Side-chain changes in a nanobody against a plant acylphosphatase

The target is an acylphosphatase from rosids, a group of flowering plants. The nanobody is modelled on a site made of two helices and the neighbouring loops.

Target sequence: MATPQASGDSSQPSQAKTVRVVIKGRVQGVFYRNWTIENATQLGLKGWVRNRRDGSVEALFSGSPDSVQEMEQRCRRGPPAAMVTGLQVFPSNEDPGTGFERKPTV

Starting nanobody: EVQLVESGGGLVQPGGSLTLSCAASGFTFRSYIMAWYRQAPGKKRELVAFIFASGRTNYMKSVKGRFTISRDNAKNSVYLQMNSLRAEDTAVYYCAAQNQSDGKIYWGQGTLVTVSS

Structure prediction before any mutation:
């Protein structure tokens, strides 16, 4: 008796990818954090965003690899008034929490 | 072809109000950030306000509490309600649309707002 040919469906979701990003340029005072929260929420990402005292913006993004990649691309452009001059991406194992939050400036 | 057409500019006294409108065509309006910029004579063009597809708004400090940006996705239109106008609000106002996938900004031709006694 042949067993059903139903192999595992390829619809299994990818494992979550977590990255920490540091964004440099004219990125503070231009609503970058609000913009980040809006976009991360739209893409279903968990994590956080904060200003750093050195003038950069730092964020953690966790979710599907496709959503994380899309968020990274958006961060290179930022909101309308931003001028991004650099973006560094670091793999991370940090617990992203249960939503997407704004963290205090460091 | 992307088109943004502003209207509603004019002459207004200090303390007065004016509503700007921007009709958009040639793109999927509901997925774009819509914005108003302004350029006073001899100055750089500056952001005034923008509104996300979700409807969440952001205002530059100089206009917060006086100006209100809104959008009507059914009419492919964005608006700027300007209250408590001041002489320094005199400028050509530009509607803008930003495509999130490539970051390109499309511009209207502008509408002149003059705040004068």
């Amino acid at each position: 008796m042949a067993t059903p040919q139903a192999s595992g469906d390829s619809s299994q979701p990818s494992q979550a990818k977590t990255v920490r990003v540091v964004i440099k340029g004219r990125v503070q005072g231009v609503f970058y954090r609000n913009w980040t929260i809006e976009n991360a929420t739209q893409l279903g990402l968990k994590g956080w965003v904060r200003n750093r005292r050195d003038g950069s913006v730092e964020a953690l993004f966790s979710g599907s690899p496709d959503s994380v990649q899309e968020m990274e691309q958006r961060c290179r452009r930022g909101p309308p008034a931003a001028m991004v001059t650099g973006l560094q991406v670091f793999p991370s194992n940090e617990d992203p929490g249960t939503g997407f939050e704004r963290k205090p400036t460091v | 072809e992307v088109q943004l057409v502003e209207s509603g500019g004019g002459l207004v006294q200090p303390g007065g109000s004016l509503t700007l409108s921007c009709a958009a065509s040639g793109f999927t309006f509901r997925s774009y950030i819509m914005a108003w910029y302004r350029q006073a004579p001899g100055k750089k063009r500056e952001l005034v306000a923008f509104i996300f597809a979700s409807g969440r708004t952001n205002y530059m400090k100089s206009v917060k509490g006086r100006f209100t940006i809104s959008r009507d996705n059914a009419k492919n239109s964005v608006y700027l309600q300007m209250n408590s106008l001041r002489a320094e609000d005199t400028a050509v106002y530009y509607c803008a649309a930003q495509n999130q996938s490539d970051g390109k900004i499309y511009w209207g031709q502008g509408t002149l707002v003059t705040v004068s006694s």

All structures here, and all verdicts on binding, are computed rather than measured. Numbering runs sequentially along each chain and follows no antibody scheme.

At the start, the binder's CDR2 meets target Phe31, Asn34, Trp35, Glu38 and Pro80, while CDR3 reaches Asn39, Arg77 and Pro80. Framework residues add contacts to the target's loops. Each trial alters the baseline, meaning the best design so far, and only a change that improves on it is carried forward.

Trial 1. Asn58Gln lengthens a CDR2 residue that rests on target Phe31 and hydrogen-bonds to Asn34. The predicted outcome is a large loss of binding. The variant cannot be placed reliably, so its contacts are unknown, but the extra methylene may push the amide beyond where it fits.

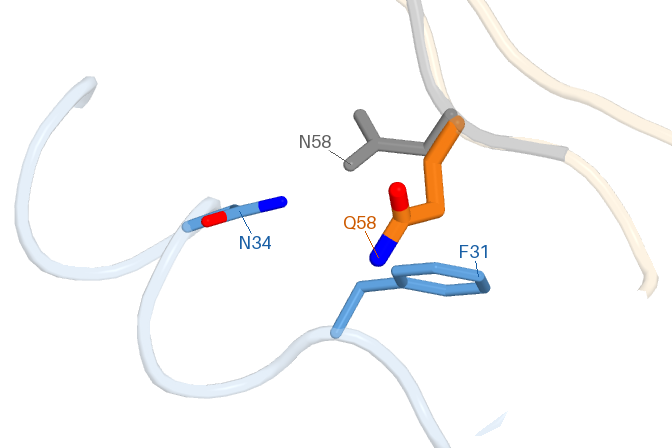
Asn58Gln laid onto the earlier design's pose near target Phe31 and Asn34, with the old side chain gray, the new one orange and target residues blue. The close-ups each come from a single predicted structure, whose polar contacts are dashed; the description keeps to bonds found in a majority of the models.

Trial 2. Ile105Leu reshapes a CDR3 residue that grazes target Pro80. The modelled complex seems more tightly bound, and this becomes the baseline. Leucine also only grazes Pro80, but binder Gln98 gains a hydrogen bond to the backbone of target Gly78, so the benefit may be indirect.

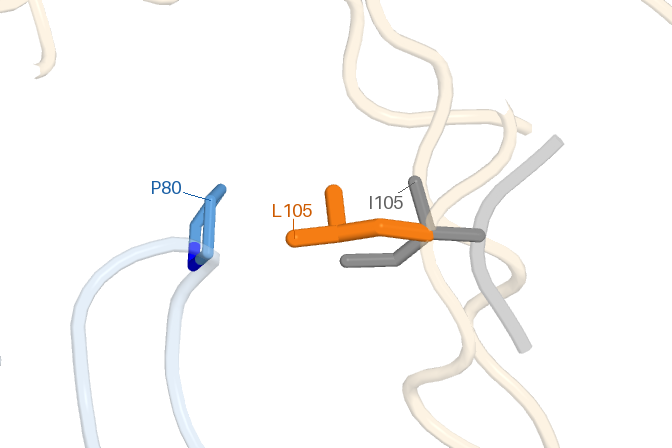
Ile105Leu beside target Pro80.

Trial 3. Gln100Leu changes a CDR3 residue now in light contact with target Asn39, Gln42 and Arg74. What follows for predicted binding is severe impairment. Leucine brushes the same residues plus Glu70. These neighbours are all polar and probably suit a hydrocarbon poorly, since it cannot hydrogen-bond to them.

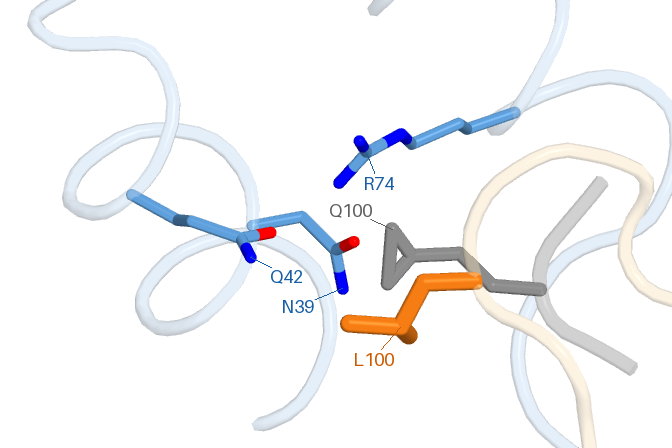
Gln100Leu among target Asn39, Gln42 and Arg74.

Trial 4. Leu105Val shortens the binder side chain at the edge of target Pro80. Think of it as a major downgrade to predicted binding. Valine has no lasting target contact, and binder Phe50 comes off Pro80. Its short, beta-branched shape may alter how CDR3 sits.

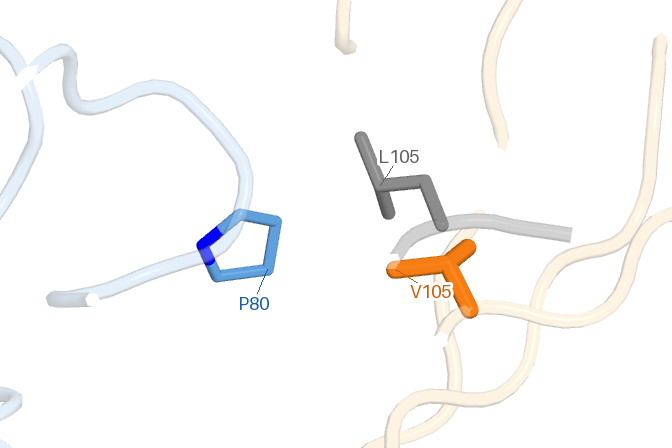
Leu105Val near target Pro80.

Trial 5. Gly103Trp puts the largest side chain where CDR3 just skims target Arg77. The computed outcome is a steep loss of binding, with no dependable pose. The loop may lack room for an indole or rely on glycine's backbone freedom.

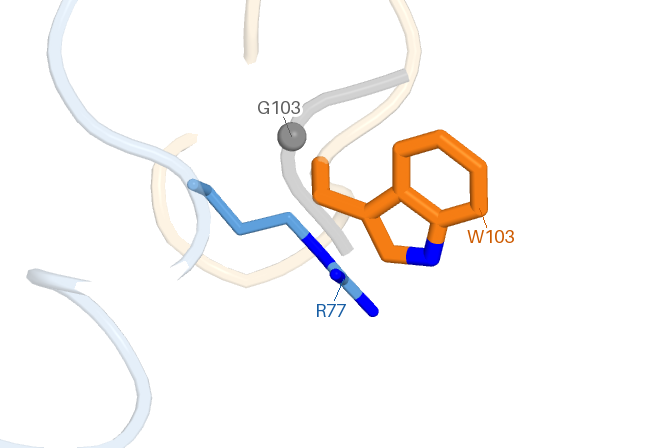
Gly103Trp near target Arg77.

Trial 6. Ile33Leu moves the branch point of a CDR1 residue lying against target Pro80. The complex is predicted to be more tightly bound, so Leu33 joins the baseline. It still covers Pro80, and binder Gln100 gains a hydrogen bond to target Trp35. Meanwhile binder Phe50 leaves Pro80 and Gln98 loses its bond to Gly78, suggesting that the interface resettles to a net advantage.

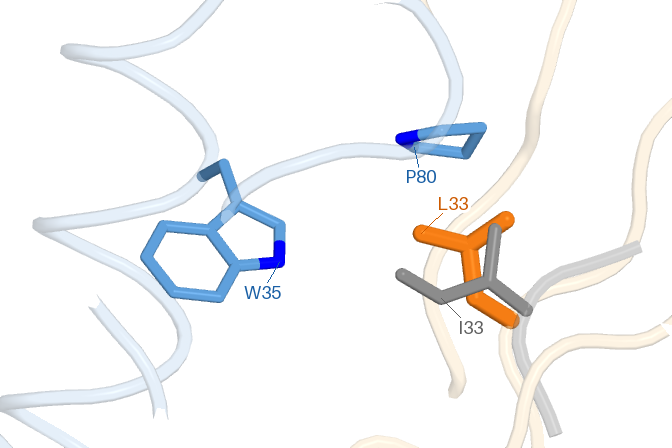
Ile33Leu with target Trp35 and Pro80.

Trial 7. Phe50Tyr adds a hydroxyl to the CDR2 ring that sits against target Phe31. Severe impairment of modelled binding follows. Tyrosine touches both Phe31 and Pro80, so the contacts do not explain the drop. Burying a hydroxyl in this nonpolar patch may be costly.

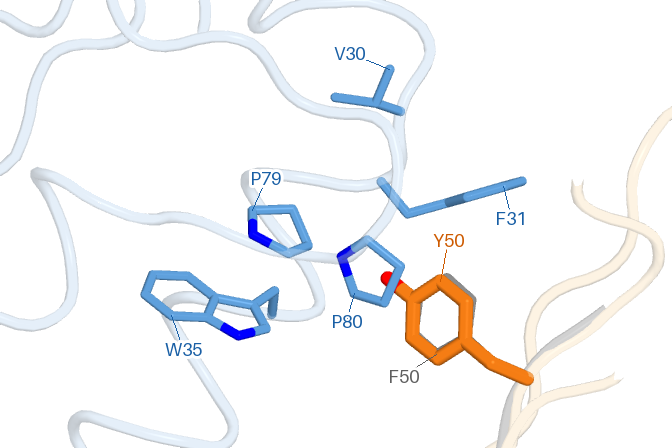
Phe50Tyr among target Val30, Phe31, Trp35, Pro79 and Pro80.

Trial 8. Phe52Ala and Ser101Arg come together. In CDR2, Phe52 lies across target Asn34, Trp35 and Glu38, while in CDR3 the Ser101 backbone hydrogen-bonds to target Arg77. The pair is a large downgrade to expected binding and yields no trustworthy pose. Either the missing ring or a new positive charge near target arginines could be responsible.

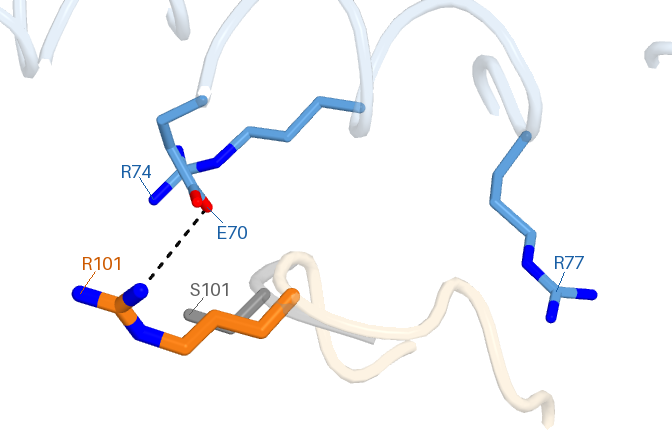
Ser101Arg near target Glu70, Arg74 and Arg77.

Trial 9. Phe50Met replaces the binder's ring against target Phe31 with a flexible chain. The outcome is a predicted loss of binding. Methionine keeps that contact, but framework Met60 loses its own with Phe31. A rigid, nonpolar ring probably organizes this patch better.

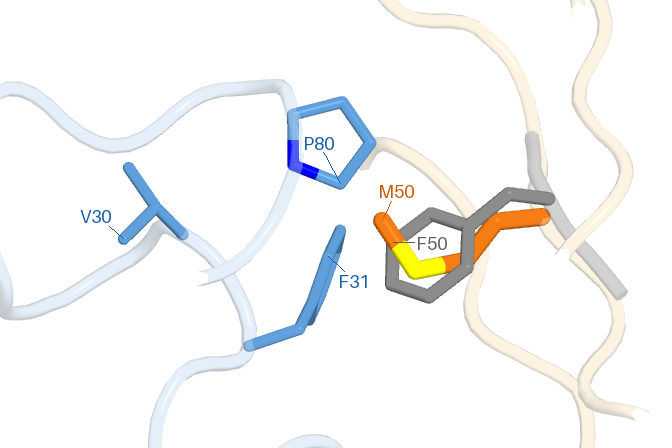
Phe50Met with target Val30, Phe31 and Pro80.

Trial 10. Leu33Asp alters the CDR1 contact with target Pro80, and Arg56Ser shortens a CDR2 residue that leans on target Asn34 and forms a salt bridge with Glu38. With both, the modelled complex seems far more loosely bound, and its arrangement is uncertain. A charge against proline and the loss of the ion pair are both plausible causes.

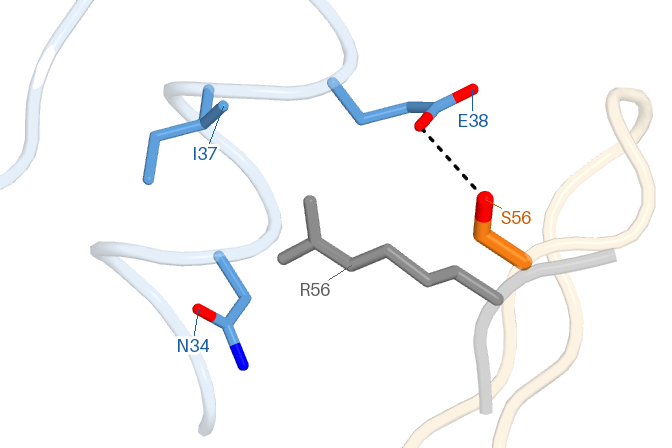
Arg56Ser near target Asn34, Ile37 and Glu38.

Trial 11. Phe52Ile changes only the binder ring spanning target Asn34, Trp35 and Glu38. Predicted binding is badly impaired, and no reliable pose emerges. Being hydrophobic is apparently not enough here, and a flat ring may fit the helix surface better than a branched chain.

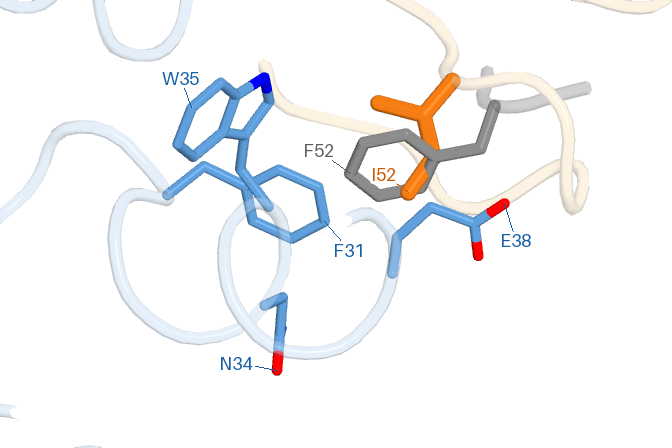
Phe52Ile with target Phe31, Asn34, Trp35 and Glu38.

Trial 12. Gln100Tyr and Gly103Leu both enlarge CDR3. Gln100 hydrogen-bonds to target Trp35 and, through its backbone, to Arg77, which Gly103 skims. Think of the pair as a downgrade to computed binding. Tyr100 rests on target Asn39 without either bond, while Leu103 lies against Arg74 and Arg77 and makes a backbone bond to the latter. Binder Gln98 and Leu105 gain contacts too, but Ser101 loses its bond to Arg77. The added packing may not repay the lost bonds, though neither change is isolated.

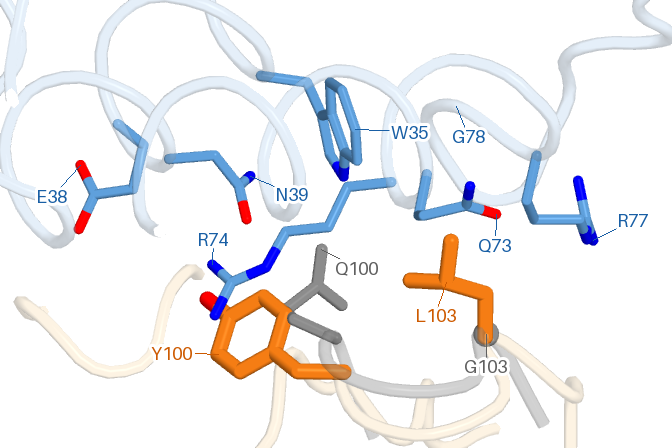
Gln100Tyr and Gly103Leu with target residues including Trp35, Asn39, Arg74 and Arg77.

Trial 13. Asn58Ile removes the binder amide that touches target Phe31 and hydrogen-bonds to Asn34. The expected outcome is a loss of binding. Isoleucine contacts both residues without the bond. Taken with the glutamine result, this suggests that a short, polar side chain fits best.

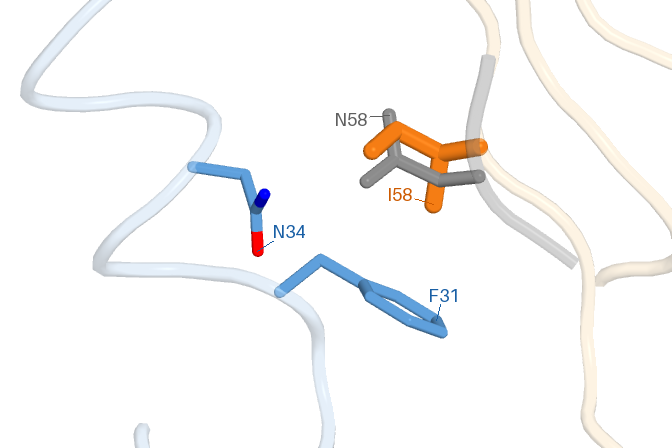
Asn58Ile beside target Phe31 and Asn34.

Trial 14. Phe52Tyr adds a hydroxyl to the binder ring over target Asn34, Trp35 and Glu38. The computed complex seems more tightly bound and becomes the baseline. Tyrosine lies on Trp35 and Glu38 and hydrogen-bonds to the Trp35 backbone, which probably anchors the ring. Binder Phe50 regains target Pro80, Gln98 regains Gly78, and Gln100 settles against Arg74, although binder Asn58 and Ser101 give up their hydrogen bonds.

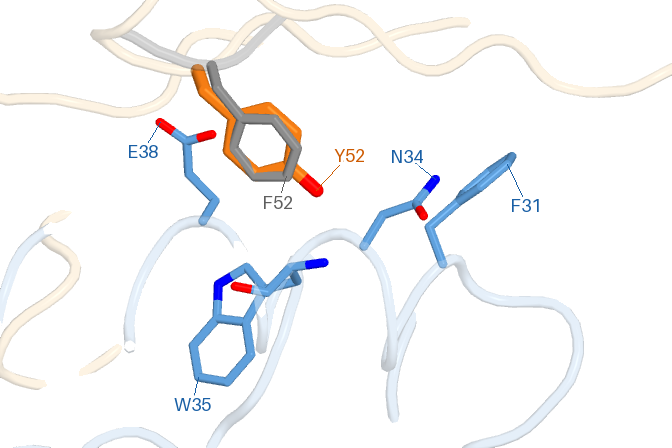
Phe52Tyr with target Phe31, Asn34, Trp35 and Glu38.

Trial 15. Lys104Thr changes a CDR3 residue with no persistent target contact. What follows for predicted binding is essentially no net effect, so Lys104 stays. Threonine does not engage the target either, which likely explains the tolerance.

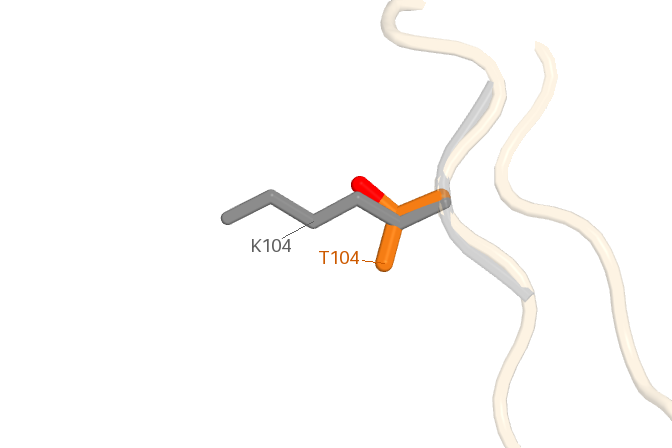
Lys104Thr, with no target residue close enough to be drawn.

Trial 16. Tyr52Gly deletes the binder side chain that bonds to the target's Trp35 backbone and covers Trp35 and Glu38. This is a heavy downgrade to modelled binding. Glycine hardly reaches Glu38. Binder Phe50 picks up Trp35 and the Ala53 and Ser54 backbones bond to Glu38, but Met60 and Gln98 lose their hold on the target's loops. The rearrangement apparently cannot replace the ring.

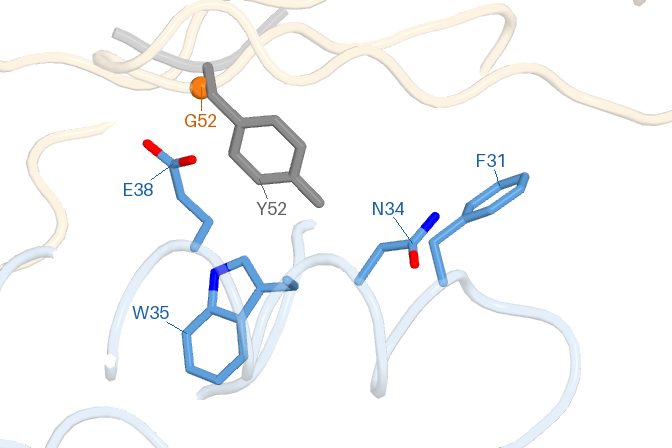
Tyr52Gly with target Phe31, Asn34, Trp35 and Glu38.

Trial 17. Thr57Ala trims a CDR2 residue with no stable target contact, and Leu105Lys puts a charge where CDR3 grazes target Pro80. The predicted outcome is a gain in binding, and both enter the baseline. Neither new residue holds the target. Elsewhere, framework Leu47 meets Pro80, the binder's Gln100 backbone bonds to Arg77, and Ser101 bonds to Arg74, while binder Met60 and Gln98 lose contacts. The effect looks indirect and cannot be assigned to either change.

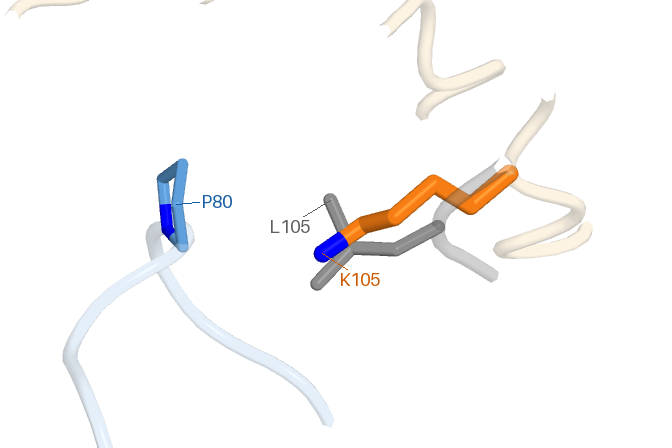
Leu105Lys near target Pro80.

Trial 18. Arg56Asn replaces the binder arginine that lies against target Glu38 and forms a salt bridge with it. The modelled complex seems about as tightly bound, and Arg56 remains. Asparagine still touches Glu38 and hydrogen-bonds to it, so a neutral donor can apparently stand in for the charge.

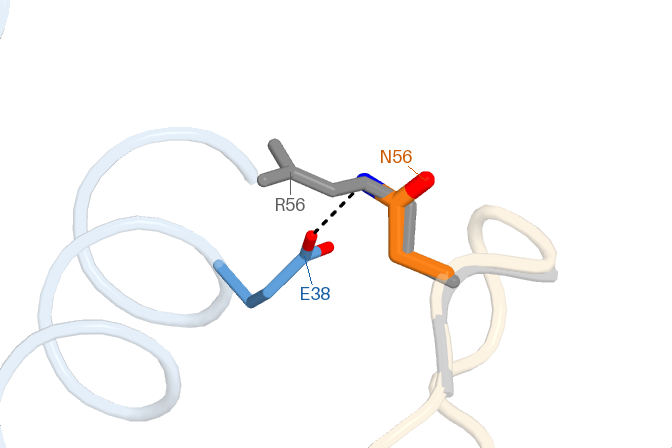
Arg56Asn beside target Glu38.

Trial 19. Ser54Val removes a CDR2 hydroxyl that hydrogen-bonds to target Glu38. Impaired binding is predicted. Valine makes only glancing contact, and the likely cost is that its side chain offers the carboxylate no donor.

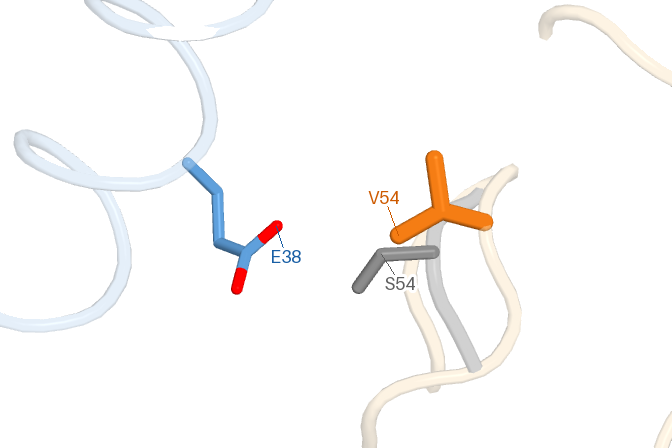
Ser54Val beside target Glu38.

The best design overall is the baseline from trial 17, which is predicted to bind far better than the start and has a confidently modelled interface. Its net changes are Ile33Leu, Phe52Tyr, Thr57Ala and Ile105Lys.

Final nanobody: EVQLVESGGGLVQPGGSLTLSCAASGFTFRSYLMAWYRQAPGKKRELVAFIYASGRANYMKSVKGRFTISRDNAKNSVYLQMNSLRAEDTAVYYCAAQNQSDGKKYWGQGTLVTVSS

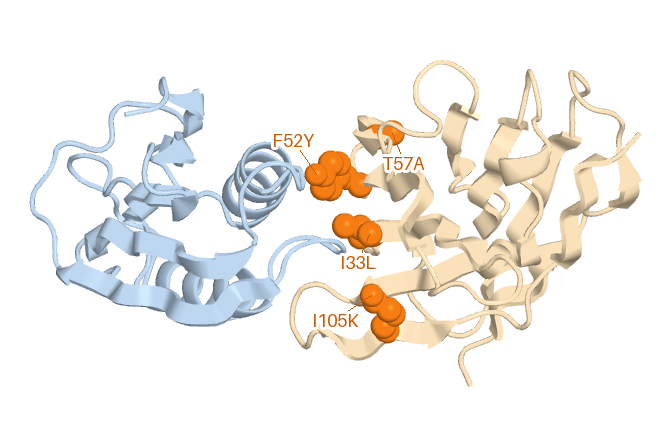
The whole final complex, with the target pale blue, the binder pale orange and the side chains that differ from the start as orange spheres.

So what does this target want? At its Phe31 and Pro80, the predictions favor nonpolar cover of a particular shape: leucine over isoleucine at binder position 33, and phenylalanine over methionine or tyrosine at 50. Along the helix bearing Trp35 and Glu38, they favor an aromatic ring at binder position 52, preferably tyrosine, with hydrogen-bond donors at 54 and 56 and a compact asparagine at 58.

Toward target Glu70, Arg74 and Arg77, the predictions favor a polar CDR3. In the final model, binder Ser101 hydrogen-bonds to all three, Gln100 links Trp35 to Arg77, and position 103 remains glycine. Binder position 104 tolerates threonine, whereas 105 matters despite scant contact, with valine faring badly. The models argue against losing the ring at 52, adding tryptophan's bulk at 103, and putting hydrocarbon side chains at 54, 58 or 100.